Q: The target is a MoaD/ThiS family protein from an Acidobacteriota bacterium.

Target sequence: MAARARIGAGIMISVRLPEPLRNGRPEVITMTAATLGEVIENLGIEDERDELYNFAVNGDLIVHGEKNVQLKSGDEIEIVVAFSGG

Starting minibinder: NRNPTGVRLTFDISGVKTLEELVALTDATIALVEAEKAVSADPAYVQSIIDELKEVKGDVEALIAAPEEEADKIVKKFNKHMGRVLWLMDRYNQ

Co-folded model of the target and the binder:
């Protein structure tokens, strides 16, 4: 199958980073990712660390199946810190 | 325009002292958001706020009932659901 070619075909998405994830990067970065799960892995927040965040794709909040959300070129991801209680 | 009336939806838990008070505040907030749904230009969006508030209520009720060793897991769910409520309300208010 041509999955490698599609993954490497310049699918570019933008990600708005909350302050704790910026690490000196700008508020908005670009990356290649086919799924929201890949964005999570690229940022190093997989497993229990992704529980610290919520995600919106193109202004739509993702409430189920976050890691499986499929992305397309030009998608805009917003990552928001979850509530901390204080 | 999701919010043609200019009504602000809020959920401020900073003054809450007990989990039972939090359930009551969440219920009161659901009632207010239900009222806004009836007049909103985007009732599906307002319903999404109600849905997440109901998840928050369920998390708080679970926290009341849960043994101590399960509390951390429930708090994490509460934090995610609460964050969703606040994000949706913030966007609605704009």
């Amino acid at each position: 199958m041509a999955a490698r070619a599609r993954i490497g075909a310049g699918i570019m998405i933008s990600v708005r980073l909350p302050e704790p994830l910026r690490n000196g990067r700008p508020e908005v970065i670009t990356m290649t990712a086919a799924t929201l799960g890949e964005v999570i892995e690229n940022l190093g927040i997989e497993d229990e660390r992704d529980e610290l965040y919520n995600f919106a794709v193109n202004g739509d909040l993702i409430v189920h199946g976050e890691k499986n959300v499929q992305l397309k070129s030009g998608d805009e991801i917003e990552i928001v810190v979850a509530f901390s209680g204080g | 325009n999701r919010n043609p009336t200019g009504v602000r939806l809020t959920f401020d838990i900073s003054g809450v002292k007990t989990l039972e008070e939090l359930v009551a505040l969440t219920d009161a907030t659901i009632a207010l958001v239900e009222a806004e749904k009836a007049v909103s230009a985007d009732p599906a969006y307002v319903q999404s706020i109600i849905d997440e508030l109901k998840e928050v209520k369920g998390d708080v009720e679970a926290l009341i009932a849960a043994p101590e060793e399960e509390a951390d897991k429930i708090v994490k769910k509460f934090n995610k659901h609460m964050g969703r409520v606040l994000w949706l309300m913030d966007r609605y208010n704009q």

A: All structures and outcomes here are computed predictions, not measurements.

Q: Does the binder swap Glu52Gln hurt or help binding?

A: It is predicted to help, and becomes the incumbent, the design to beat. Both side chains only graze target Val63 from helix 2, so contacts don't explain the gain. Shedding a negative charge may suit this acidic target.

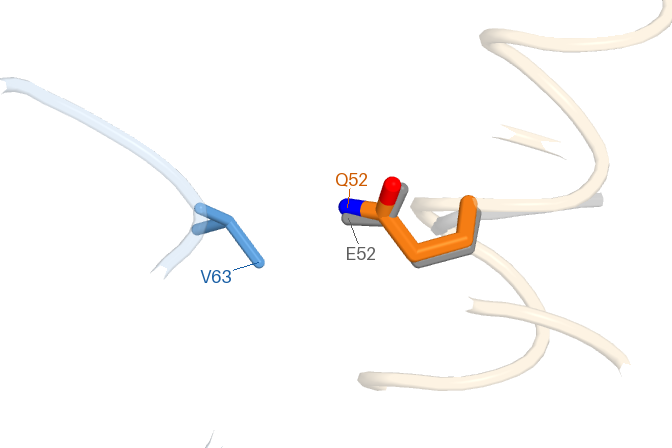
Glu52Gln near target Val63, with the old side chain gray, the new one orange and target residues blue. These views use one predicted model apiece and draw its polar contacts as dashes; a bond that most other predictions lack is treated as absent in the text.

Q: Should I worry that Lys80Gln/Arg84Asp/Leu88Val might wreck binding?

A: Yes, predicted binding is far worse, with no reliable pose. In the incumbent, these helix 3 residues hold target Asn54 through hydrogen bonds, Glu66 through salt bridges, and Leu61 and Val63 through packing. Losing both positive charges and putting an acid near Glu66 may be costly, but no swap is isolated.

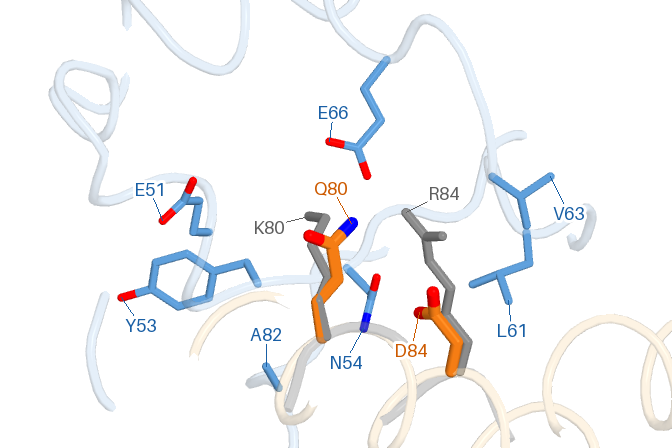
Lys80Gln and Arg84Asp, with target residues including Asn54, Leu61, Val63 and Glu66.

Q: Any binding penalty from Lys76Arg?

A: None; it's a predicted bonus, and is kept. On helix 3, lysine only brushes target Glu51, whereas arginine forms salt bridges with Glu48 and Glu51. Its longer reach and broad charged tip probably help it span them.

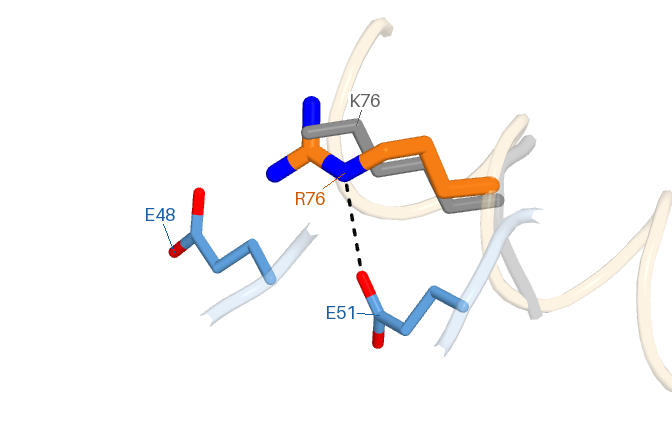
Lys76Arg with target Glu48 and Glu51.

Q: Would Lys77Glu/Arg84Lys/Leu86Lys tend to improve or spoil binding?

A: The prediction has it spoiling binding badly, leaving no trustworthy pose. On helix 3, Lys77 lies at the edge of target Glu51, Arg84 bridges to Glu66, and Leu86 rests against Phe83. An acid beside an acid and a charge against an aromatic ring are both plausible culprits.

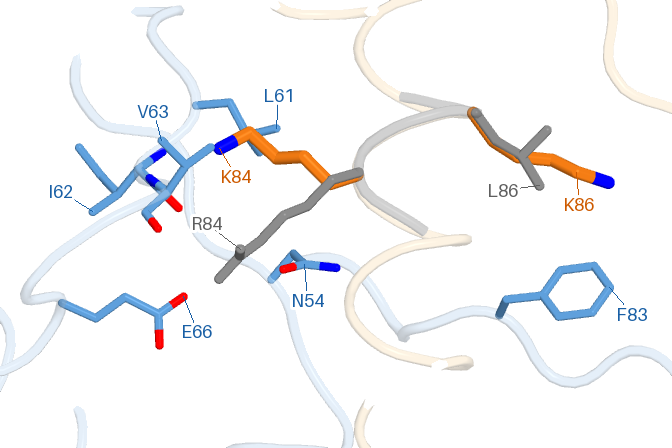
Arg84Lys and Leu86Lys, with target residues including Asn54, Glu66 and Phe83.

Q: Say whether Ala38Asp/Met82Gly/Trp87Tyr hurts or helps.

A: It hurts greatly in the model. Position 38, on helix 1, has no lasting target contact either way. On helix 3, Tyr87 keeps tryptophan's packing on target Ala56, Leu61 and Val80, and hydrogen-bonds to Glu78. Gly82, however, nearly loses methionine's contact with target Phe83 and may weaken the helix. Binder Phe11 now meets Phe83, while binder Gln52 leaves Val63 and Arg76 loses its bridge to Glu48.

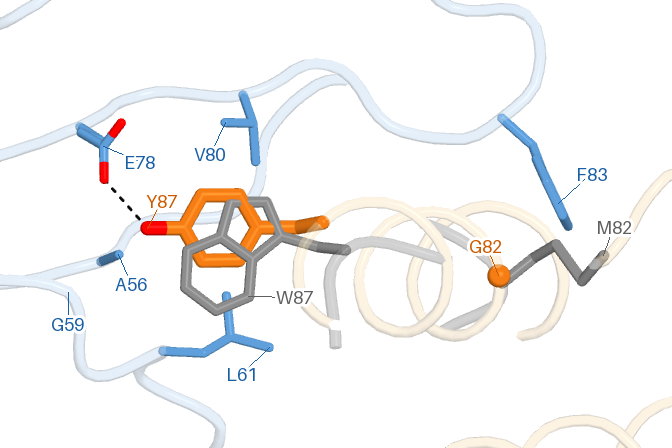
Trp87Tyr and Met82Gly, with target residues including Ala56, Leu61, Glu78, Val80 and Phe83.

Q: I'm worried about Leu88Gly. Should I be?

A: Yes, binding is predicted to fall sharply, and the pose becomes uncertain. Leucine lies against target Leu61. Glycine has no side chain to cover that greasy surface and may also loosen helix 3.

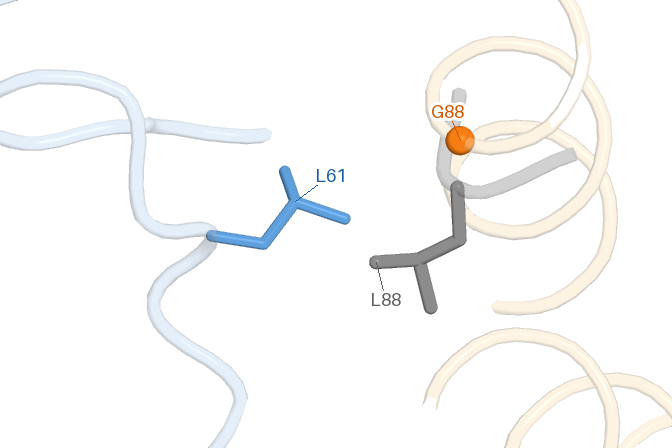
Leu88Gly with target Leu61.

Q: Is there a penalty for Arg76Glu?

A: Yes, a large predicted one, with no dependable pose. Arginine pairs with target Glu48 and Glu51, so reversing the charge presumably turns attraction into repulsion.

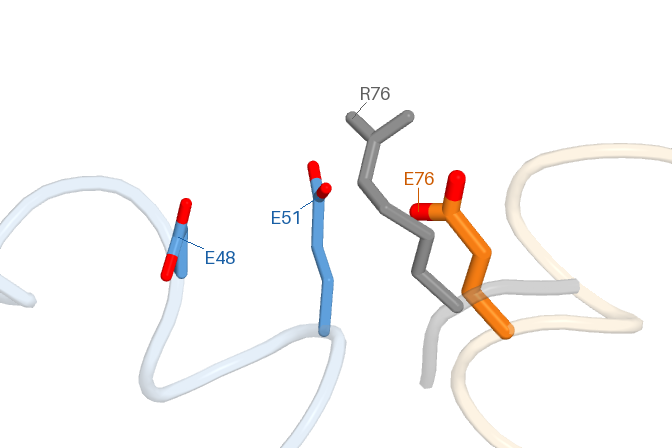
Arg76Glu with target Glu48 and Glu51.

Q: Does Ile13Met/Lys80Val/Arg91Lys improve or spoil binding?

A: It spoils predicted binding severely, and the model can't place the binder with confidence. In the incumbent, loop residue Ile13 touches target Phe83, Lys80 bridges to Glu66, and Arg91, on helix 3, bridges to Glu78. Valine is the most drastic chemical change, though this mutant can't apportion blame.

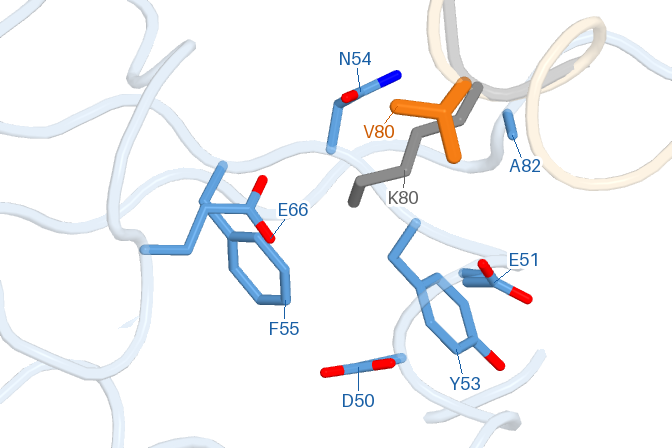
Lys80Val, with target residues including Asp50, Tyr53, Asn54 and Glu66.

Q: Does Arg76Lys/Arg84Leu/Leu88Arg hurt or help?

A: It is expected to hurt heavily, and no convincing pose emerges. It removes the arginines that pair with target Glu48, Glu51 and Glu66, and puts a charge where leucine covers target Leu61. Any of these could contribute.

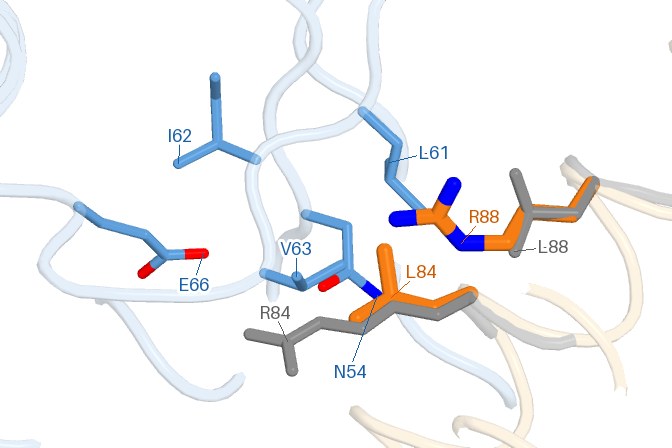
Arg84Leu and Leu88Arg, with target residues including Asn54, Leu61, Val63 and Glu66.

Q: Might Lys80Ser wreck binding?

A: Yes, predicted binding is much worse. Lysine hydrogen-bonds to the backbone of target Asp50 and Tyr53, lies along Glu51 and bridges to Glu66, while its own backbone bonds to Asn54. Serine, short and uncharged, holds no lasting contact, and the binder adopts a different pose. That suggests Lys80 is an anchor.

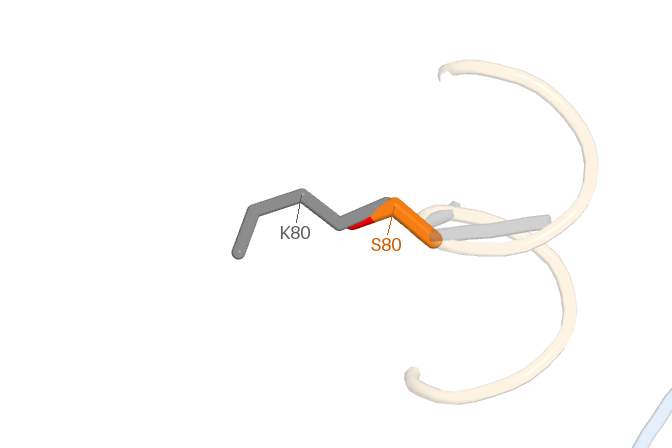
Close-up of the binder's Lys80Ser swap.

Q: Any penalty from Ile13Ala/Gln52Val/Arg84Met?

A: Yes, a clear predicted penalty. Ala13 loses isoleucine's contact with target Phe83, while Val52 meets Val63 as glutamine does. Met84 keeps the packing on target Asn54, Leu61 and Val63, but lacks arginine's hydrogen bonds and its bridge to Glu66. New hydrogen bonds, from binder Glu55 to target His64 and binder Lys80 to Asn54, apparently don't compensate.

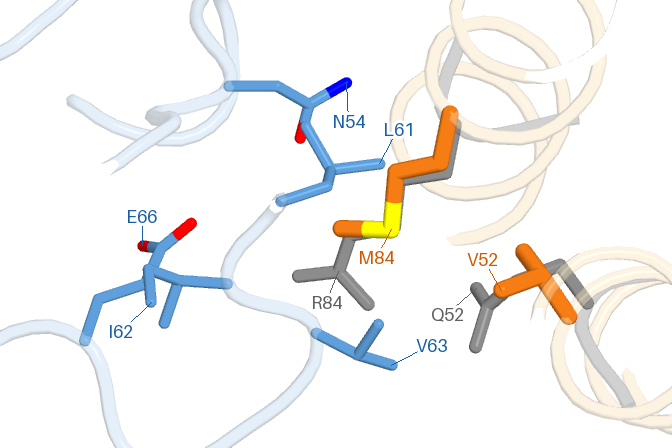
Arg84Met and Gln52Val, with target residues including Asn54, Leu61, Val63 and Glu66.

Q: Would Lys80Val alone improve or spoil binding?

A: It spoils it badly in the prediction, with no settled pose. Valine can neither pair with target Glu66 nor reach the backbone oxygens of Asp50 and Tyr53. Like serine, it points to a need for length and positive charge here.

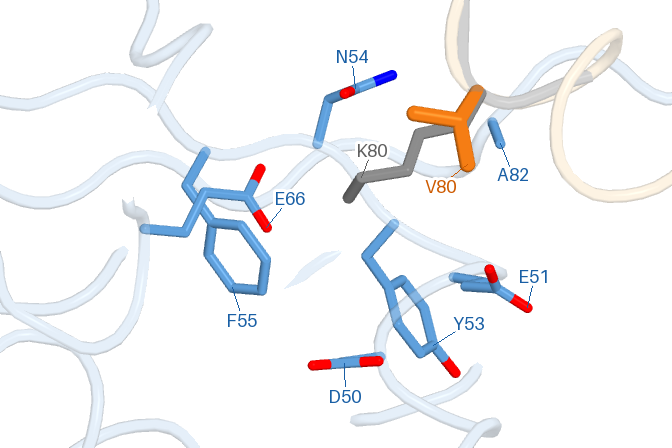
Lys80Val, with target residues including Asp50, Glu51, Tyr53 and Glu66.

Q: Say whether Arg2Lys hurts or helps.

A: Neither; predicted binding is about the same, so the incumbent stays. This loop position makes no persistent target contact with either residue.

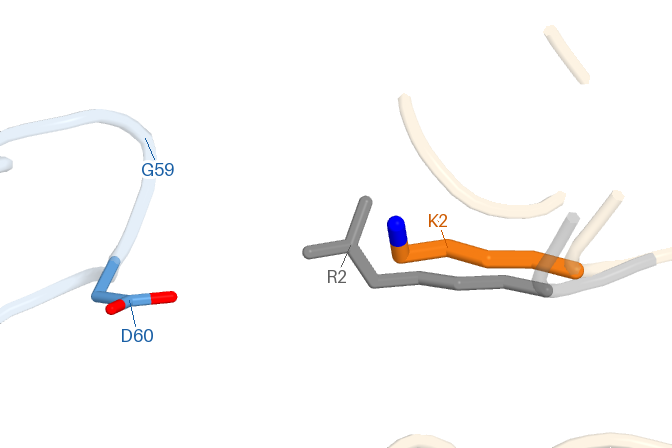
Arg2Lys with target Gly59 and Asp60.

Q: Should Val75Lys/Arg84Lys/Trp87Tyr worry me?

A: No, it is predicted to enhance binding, and becomes the incumbent. Lys75, on helix 3, has no stable target contact, just like valine. Lys84 keeps the packing and the backbone hydrogen bond to target Val63, but gives up the bonds to Asn54 and Glu66. Tyr87 covers the same hydrophobic patch as tryptophan and adds a hydrogen bond to target Glu78. Binder Lys80 gains a bond to Asn54, and Arg91 trades Glu78 for the target's Gly59 backbone.

No swap can take sole credit, but the earlier losses involving Arg84Lys and Trp87Tyr probably owe more to their companions.

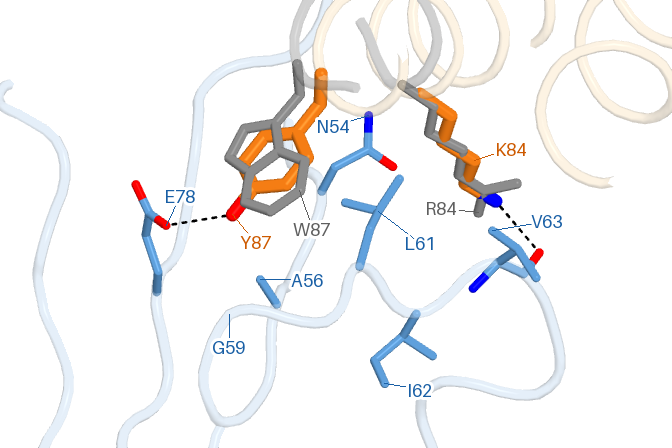
Arg84Lys and Trp87Tyr, with target residues including Asn54, Ala56, Leu61, Val63 and Glu78.

Q: Is there a binding cost to Ser48Leu/Arg76Lys/Arg91Lys?

A: None; the model shows a gain, and this mutant takes over. Leu48, on helix 2, just reaches target Val63, where serine has no regular contact. Lys76 only skims target Glu48 and Glu51, losing arginine's salt bridges, and Lys91 loses the hydrogen bond to Gly59. These contacts don't account for the improvement.

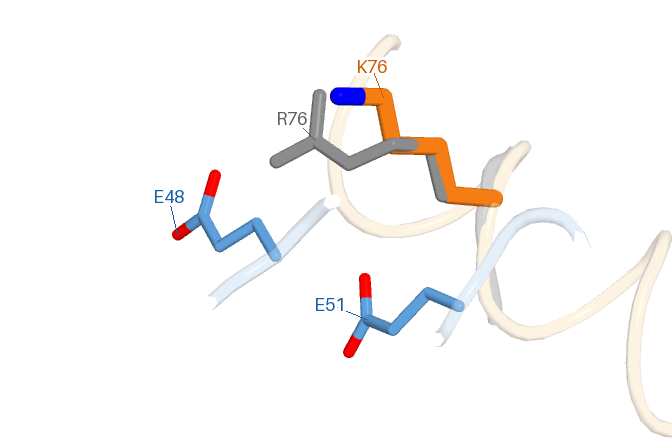
Arg76Lys with target Glu48 and Glu51.

Q: Does Phe78Val/Lys80Ser/Tyr87Phe tend to improve or spoil binding?

A: It spoils predicted binding greatly, leaving the pose unresolved. On helix 3, it shrinks a side chain that meets target Phe83, removes the Lys80 anchor, and deletes the hydroxyl that bonds to target Glu78. Lys80Ser is very damaging alone in an earlier incumbent, so it may suffice here.

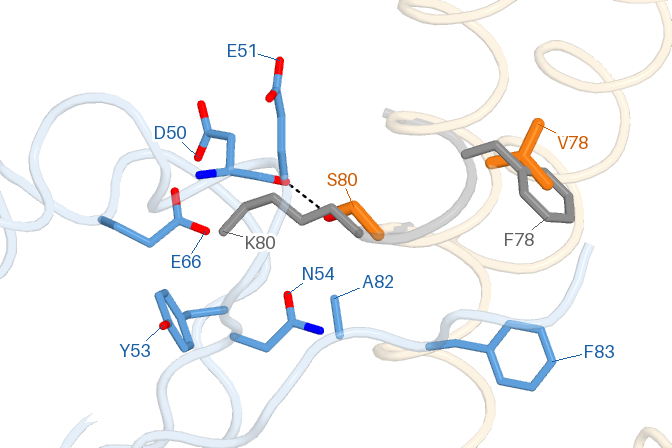
Lys80Ser and Phe78Val, with target residues including Asp50, Tyr53, Glu66 and Phe83.

Q: Which design comes out best?

A: The one carrying Ser48Leu/Glu52Gln/Val75Lys/Arg84Lys/Trp87Tyr/Arg91Lys, with position 76 back at lysine. Its modelled interface is confident, and its predicted binding is far better than the start's.

Final sequence: NRNPTGVRLTFDISGVKTLEELVALTDATIALVEAEKAVSADPAYVQLIIDQLKEVKGDVEALIAAPEEEADKIKKKFNKHMGKVLYLMDKYNQ

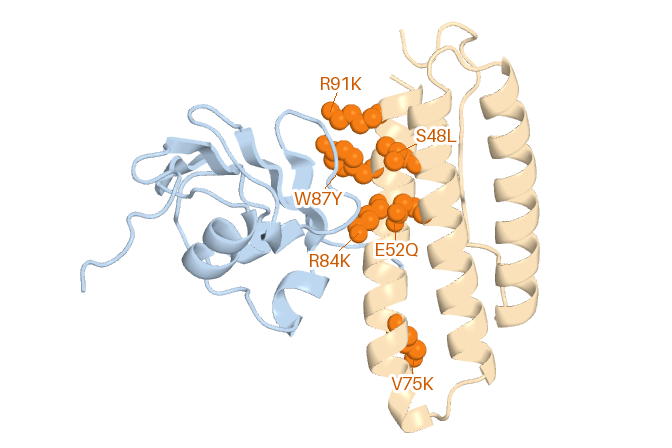
The final complex, with the target pale blue, the binder pale orange and side chains that differ from the start as orange spheres.

Q: What does this target want from a binder?

A: The predictions favor a helix that offers positive charges to the target's acids and hydrophobic side chains to its greasy patches. Binder Lys80 is the clearest anchor, engaging target Glu66 and the Asp50 and Tyr53 backbone. Position 76 suits arginine or lysine, and binder Lys77 pairs with target Glu51 in the final design.

Position 84 suits a long, basic side chain lying across target Asn54, Leu61 and Val63. Position 87 suits an aromatic ring over target Ala56, Leu61 and Val80, with a hydrogen-bond donor for Glu78, and Leu88 helps cover Leu61. Binder Ile13, Phe78, Met82 and Leu86 surround target Phe83, while Asn79 bonds to its backbone; the case for keeping these rests on contacts and combined swaps.

The predictions most clearly disfavor short, uncharged residues at 80, an acid at 76 and glycine at 88.